# Tuning a minibinder against an ATP-dependent Clp protease adaptor

The surface this binder covers on its target, an ATP-dependent Clp protease adaptor, is mostly helical, with a neighboring strand and loops rich in basic residues.

Target: MNSAVLSEMSNKKLKRKSKRGTWQVTLHDDNVNTFDHVIDCLVDICAHNEFQAHQCALIVHNRKRCVIYKDTWAGCETVKQLLRSEGLTVTVEKHETN

Starting binder: NNNGMTKKEKEKRRKELKDLLEELDDEEVDLKQEAKELEAELKSGKVSPKDRKKLKLVLAITKDLIESAKEIRKAIREILQ

Computed backbone of the complex, before any changes:
């Protein structure tokens, strides 16, 4: 895929997001998953860098939940199903766009 | 159906549902295109066994979401009648 096509796709995505409400995936604390497994999943599935994933894992441990991904409805539902297939406890909700 | 909402809150909810219909229609179009691209990639023969398993899972999810979008839009249209 050449750079001109990638640039056009990025611009189209920006316009769509400005027209739509935003959805989010929230990770919830549980007693089953190791810290390292959570971090690996956030990096692999949610495209977190290592520092972001570690910060989110700490927040979930301390605050019992953390928003870990934001996208369209289909994007968040896809991430939810992938994370649940790895044993994580996640929910999808629409958040208000002010 | 009376759930304690004011008239103004009901009209806001109706607008939100109409906006959601439009969003889901656009997402369904995008999902159908993504499914086509995933199928073509799987047929190319250039995908490693590890990546193939992941792509098949994403394709299955994509197809399920296409059907979910159709069902949700139908339900919303019935509410808005």
């Amino acid at each position: 895929m050449n750079s001109a096509v990638l640039s056009e796709m990025s611009n189209k995505k920006l316009k769509r997001k400005s027209k739509r409400g935003t959805w989010q995936v929230t990770l919830h604390d549980d007693n089953v998953n190791t810290f390292d497994h959570v971090i690996d999943c956030l990096v692999d599935i949610c495209a977190h860098n290592e520092f972001q994933a570690h910060q989110c894992a700490l927040i979930v441990h301390n605050r019992k939940r953390c928003v870990i991904y934001k996208d369209t409805w289909a994007g968040c539902e896809t991430v939810k199903q992938l994370l649940r297939s790895e044993g994580l406890t996640v929910t999808v909700e629409k958040h208000e766009t002010n | 159906n009376n759930n304690g909402m004011t008239k103004k809150e009901k009209e806001k909810r109706r607008k939100e549902l109409k906006d959601l219909l439009e969003e889901l229609d656009d997402e369904e179009v995008d999902l159908k295109q993504e499914a086509k691209e995933l199928e073509a990639e799987l047929k190319s023969g250039k995908v490693s066994p590890k990546d193939r398993k992941k792509l098949k899972l994403v394709l299955a999810i994509t197809k399920d979401l296409i059907e979910s979008a159709k069902e949700i839009r139908k339900a919303i249209r019935e509410i808005l009648q």

The 81-residue minibinder lays two helices across this surface. Helix 1 reaches target R16, R20, W23, W73, A74 and K94, while helix 2 follows the target helix from W73 to L82. All structures and binding effects here are computed, not measured, and may be mistaken. Each mutant is built on and compared with the current lead, initially the starting binder.

## 1. L57Y

L57Y is predicted to impair binding. In helix 2, leucine rests against target L82; tyrosine keeps that contact and adds target S85, while binder K54 now meets target M1. These added contacts do not explain the decline.

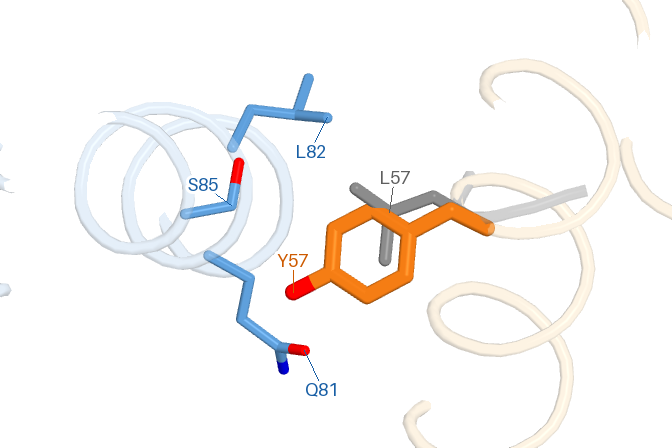
L57Y near target Q81, L82 and S85, with the old binder overlaid on the new pose; close-ups show old side chains gray, new ones orange and target residues blue. The close-ups each come from a single predicted structure, whose polar contacts are dashed; the description keeps to bonds found in a majority of the models.

## 2. E27R

E27R scores far below the current lead. The helix 1 glutamate lies against target W73 and hydrogen-bonds to the backbone of W73 and A74. The mutant has no reliable pose, plausibly because arginine cannot accept hydrogen bonds as a carboxylate does.

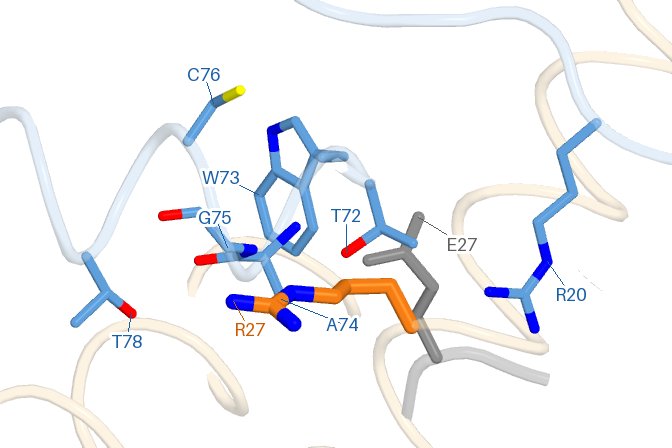
E27R overlaid on the earlier pose, near target R20, T72, W73 and A74.

## 3. L65Q/A69V

With L65Q/A69V, predicted binding is sharply reduced. Both helix 2 residues originally touch target W73, and L65 also reaches A74 and E77. The mutant cannot be placed with confidence. Glutamine's polarity or valine's extra bulk could each disturb this nonpolar contact.

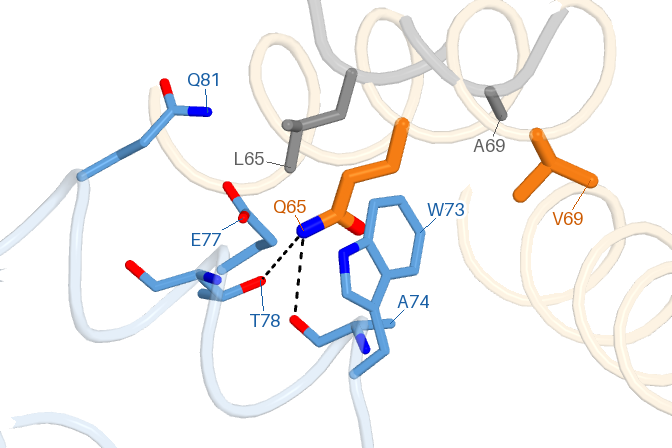
L65Q/A69V beside target W73, A74 and E77.

## 4. E23G/E27S

E23G/E27S is predicted to impair binding severely. Binder E23, in helix 1, contacts target R20, hydrogen-bonds to W23 and forms a salt bridge with K94. Glycine offers no side chain, and serine is probably too short to replace E27's backbone bonds. No dependable pose emerges, and either loss could be responsible.

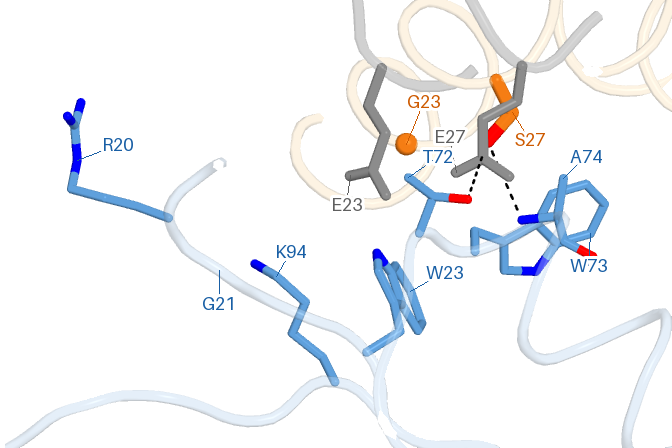
E23G/E27S near target R20, W23, W73, A74 and K94.

## 5. L31R

L31R scores well below the current lead. This helix 1 leucine covers target A74, and with arginine the binding mode becomes uncertain. A long, charged side chain is likely a poor partner for alanine's methyl group.

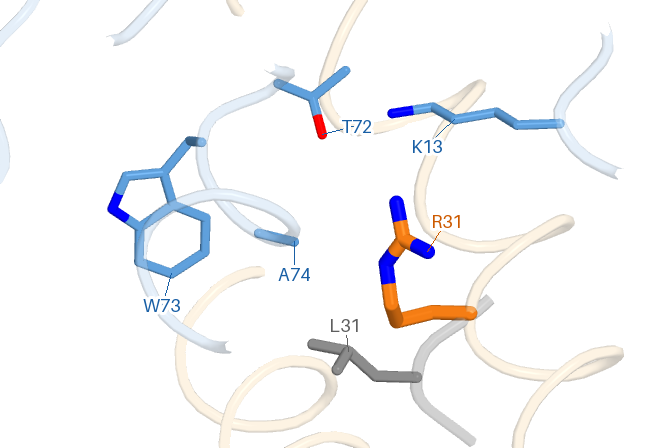
L31R near target K13, W73 and A74.

## 6. E27K/I61V

For E27K/I61V, predicted binding is greatly reduced, and the pose is unresolved. Lysine, like arginine, cannot accept E27's hydrogen bonds. Valine shortens the helix 2 residue that spans target T78, Q81 and L82. The charge reversal may suffice, given E27R, so valine's own effect is unknown.

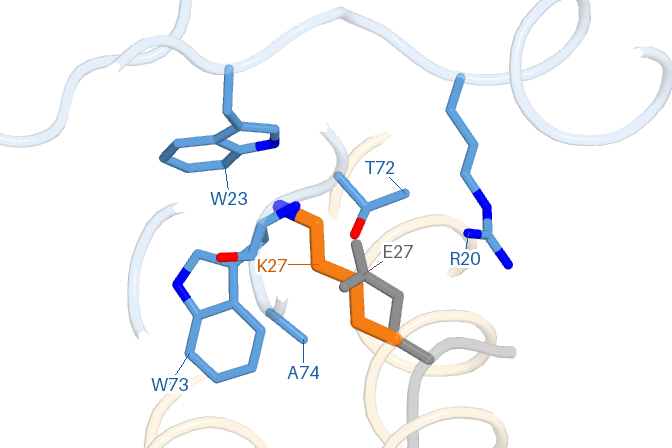
E27K overlaid on the earlier pose, near target T72, W73 and A74.

## 7. D26E/K54R

D26E/K54R is predicted to improve binding. In helix 1, D26 only grazes target R20, whereas the longer glutamate forms a salt bridge with it. In helix 2, K54 has no lasting contact, but arginine pairs with target E86. Either charge pair could contribute, and both substitutions enter the current lead.

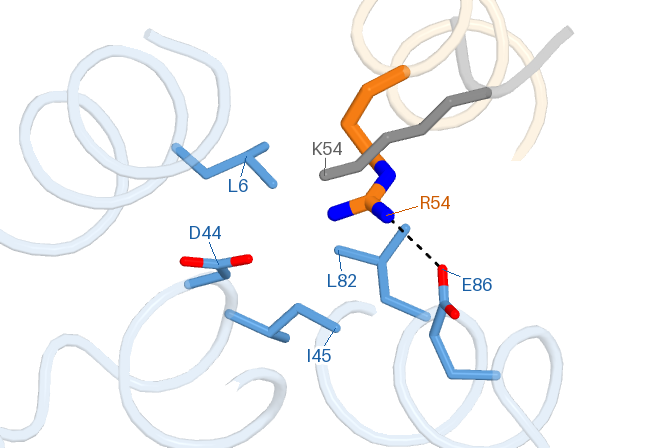
K54R near target D44, L82 and E86.

## 8. E26S

E26S scores below the current lead. Short, neutral serine gives up the salt bridge to target R20 and finds no stable replacement. This supports a long acidic side chain here, although it does not reveal how much K54R contributes.

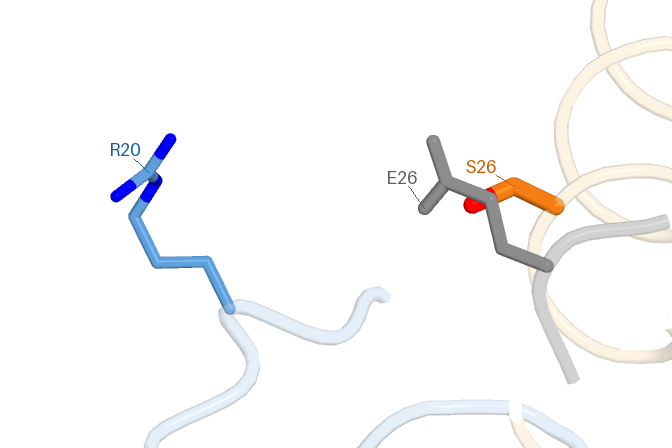
E26S beside target R20.

## 9. L31I/V58M

Predicted binding is reduced with L31I/V58M. Isoleucine keeps target A74 and adds W73, but in helix 2, methionine only brushes the target L82 that valine sits against. That looser fit may be the cost, though the substitutions are not tested separately.

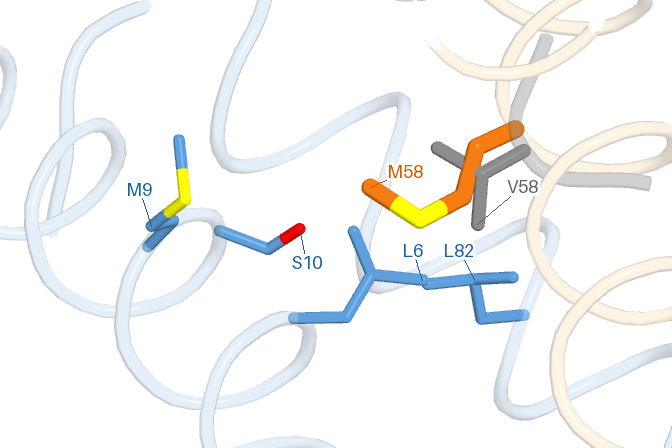
V58M near target L6, M9 and L82.

## 10. I61S

I61S is predicted to impair binding heavily. Isoleucine covers target T78, Q81 and L82, while the serine mutant yields no trustworthy pose. A small polar side chain probably leaves this patch unfilled.

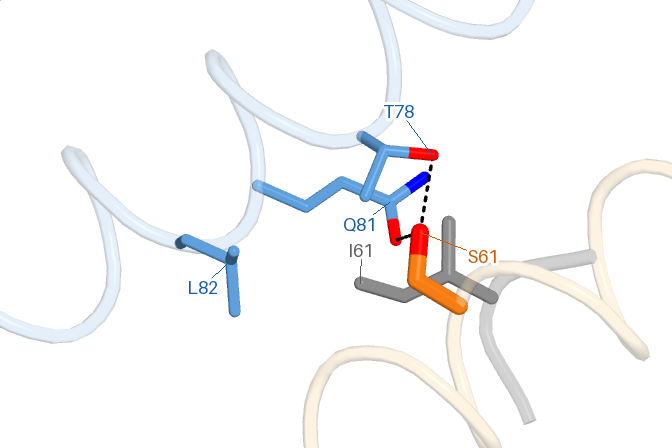
I61S beside target T78, Q81 and L82.

## 11. L55F/A69V

L55F/A69V scores below the current lead. Phenylalanine turns a glancing helix 2 contact with target V5 into a firmer one, and valine touches target W73 as alanine does. Nothing in these contacts accounts for the drop.

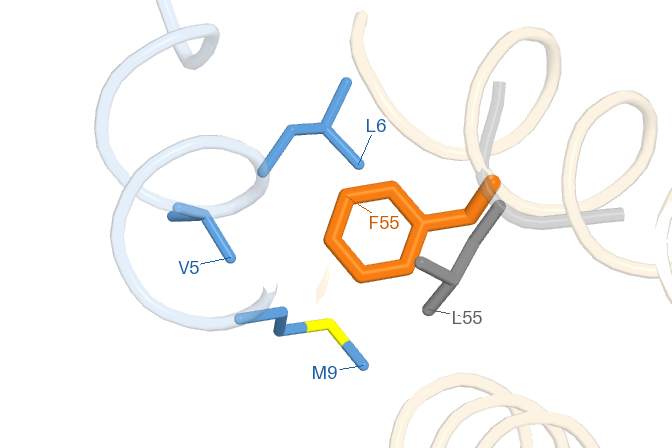
L55F near target V5, L6 and M9.

## 12. L20F

With L20F, predicted binding is improved. The helix 1 leucine scarcely reaches target W23, whereas phenylalanine nestles against both W23 and W73. Its broad aromatic face likely suits the tryptophan rings. L20F joins the current lead.

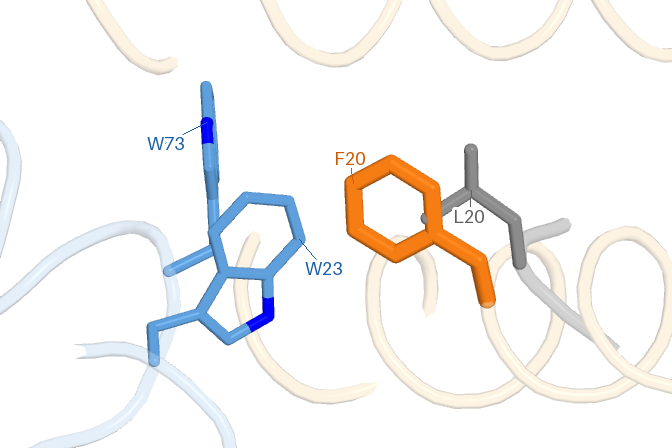
L20F beside target W23 and W73.

## 13. K7P/E34K

K7P/E34K scores above the current lead. Neither helix 1 position contacts the target consistently, before or after, so the contacts offer no explanation. Proline near the start of a helix can favor its formation, but that is conjecture here. Both substitutions are carried forward.

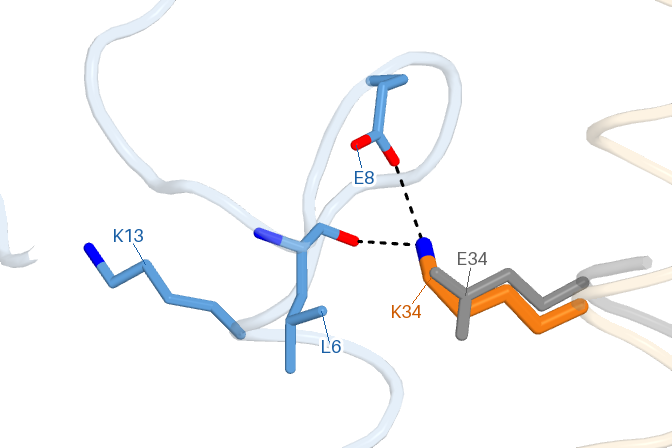
E34K near target L6, E8 and K13.

## 14. V58F

V58F is predicted to impair binding substantially. Valine's contact with target L82 gives way to phenylalanine contacts with M9 and T78, and the binder shifts. Binder E23 gains contact with target R20, but binder E26 loses its salt bridge, which in the current lead is to target K19. The ring seems too large for the original fit.

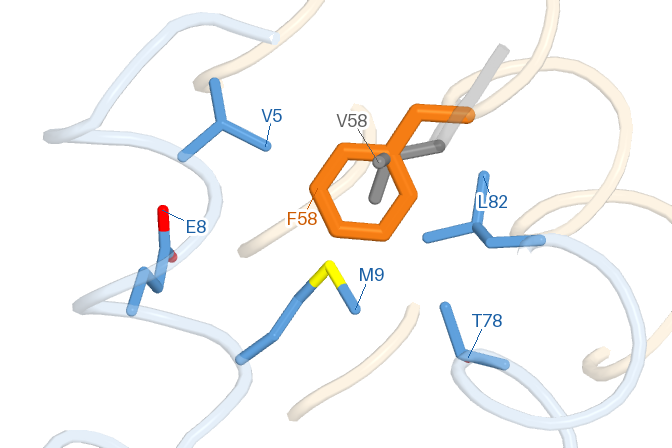
V58F near target M9, T78 and L82.

## 15. E27W/A69V

E27W/A69V scores far below the current lead. Tryptophan lies against target W23 and W73 but forfeits E27's hydrogen bonds, which now include one to T72. Valine still touches W73. As the pose moves, binder F20 and E23 lose their links to target W23, and binder L24 leaves W73. Losing the glutamate is the likelier cause, though A69V may contribute.

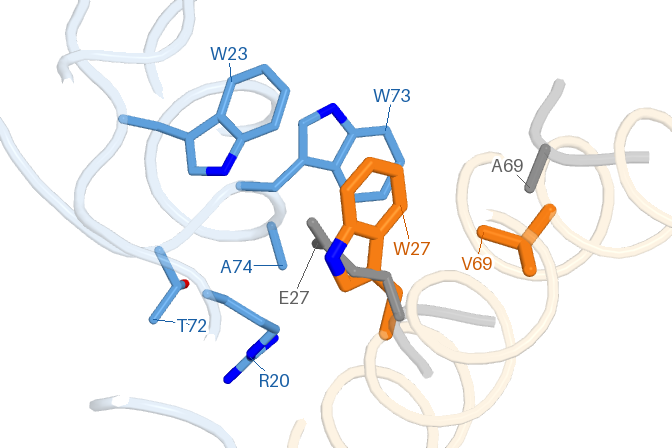
E27W/A69V near target W23, T72, W73 and A74.

## 16. V58L/S68M

V58L/S68M is predicted to impair binding. Leucine trades valine's contact with target L82 for a faint one with T78, while methionine, further along helix 2, touches target W73 as serine does. Every larger residue tried at 58 loosens the L82 contact, suggesting limited room, but S68M may share the cost.

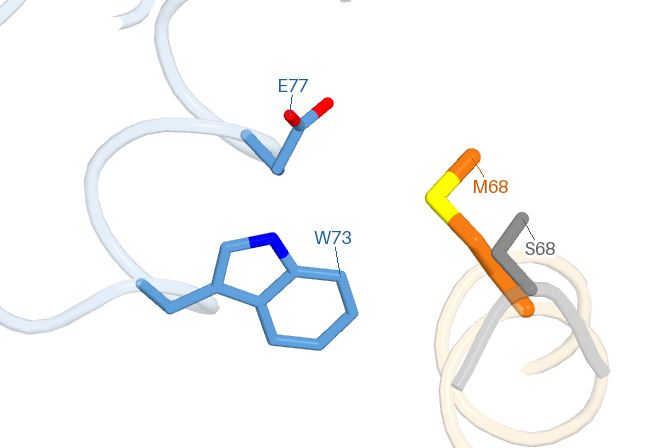
S68M beside target W73 and E77.

## 17. E37D/L65Y

Predicted binding is strongly reduced for E37D/L65Y, with no credible pose. E37, in helix 1, has no persistent target contact, whereas L65 sits among target W73, A74, E77 and T78. Crowding by tyrosine is therefore a plausible cause, though it is not isolated.

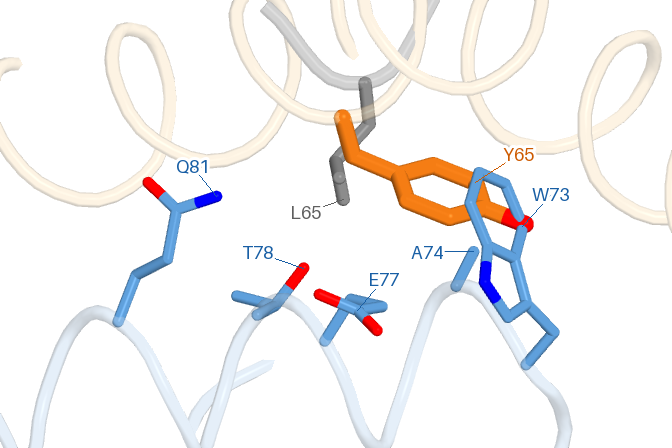
L65Y overlaid on the earlier pose, near target W73, A74, E77 and T78.

## 18. I72G

I72G scores below the current lead. Isoleucine in helix 2 leans on target W73, and glycine loses that contact. Less cover for the ring and a more flexible helix could both matter.

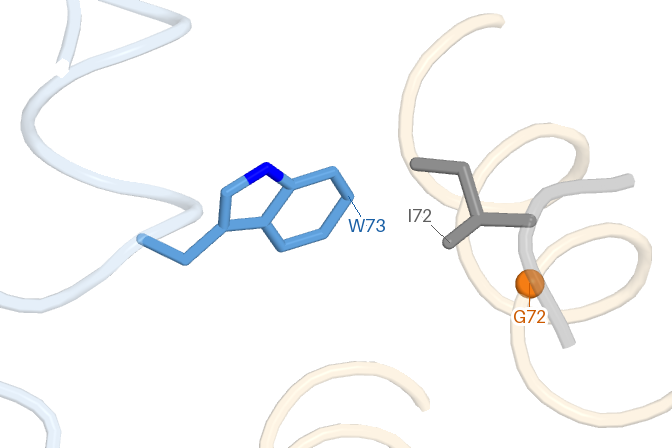
I72G beside target W73.

## The resulting binder

The best design overall is mutant 13, carrying K7P/L20F/D26E/E34K/K54R. It scores far above the starting binder, and its interface is predicted with confidence.

Final binder: NNNGMTPKEKEKRRKELKDFLEELDEEEVDLKQKAKELEAELKSGKVSPKDRKRLKLVLAITKDLIESAKEIRKAIREILQ

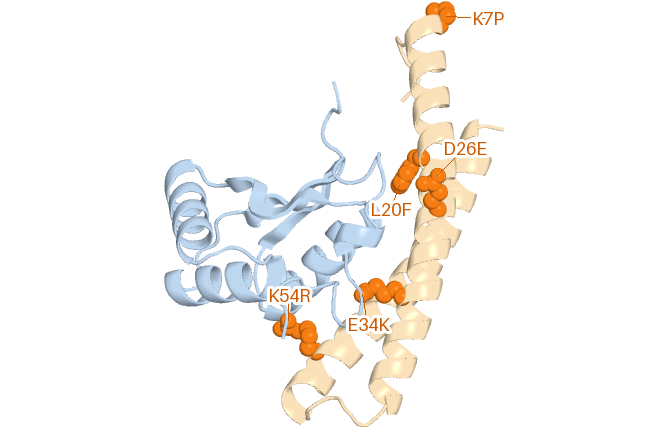
The whole final complex, with the target pale blue, the binder pale orange and side chains that differ from the start as orange spheres.

## What this target wants

The predictions favor a binder that surrounds target W73, here using F20, L24, E27, L65, S68, A69 and I72. An aromatic ring at binder position 20 reaches both target tryptophans, and a hydrophobic side chain at 72 is preferred to glycine. Glutamate at 27 appears to anchor helix 1 to target T72 and the W73 and A74 backbone; every mutant replacing it scores far lower.

Aliphatic side chains are favored along the target helix: binder L31 and L65 at A74, I61 across T78, Q81 and L82, and L57 and a compact V58 at L82. At the rim, binder E23 hydrogen-bonds to target W23, and E26 pairs with the basic loop at K19 or R20. R54 is less certain, since its salt bridge is not among the final contacts, and the roles of P7 and K34 remain unexplained.

The predictions argue against charge at binder position 31, a small polar residue at 61, and extra bulk at 57 or 58. Mutants placing glutamine or tyrosine at 65 also score far lower, although each carries a second substitution.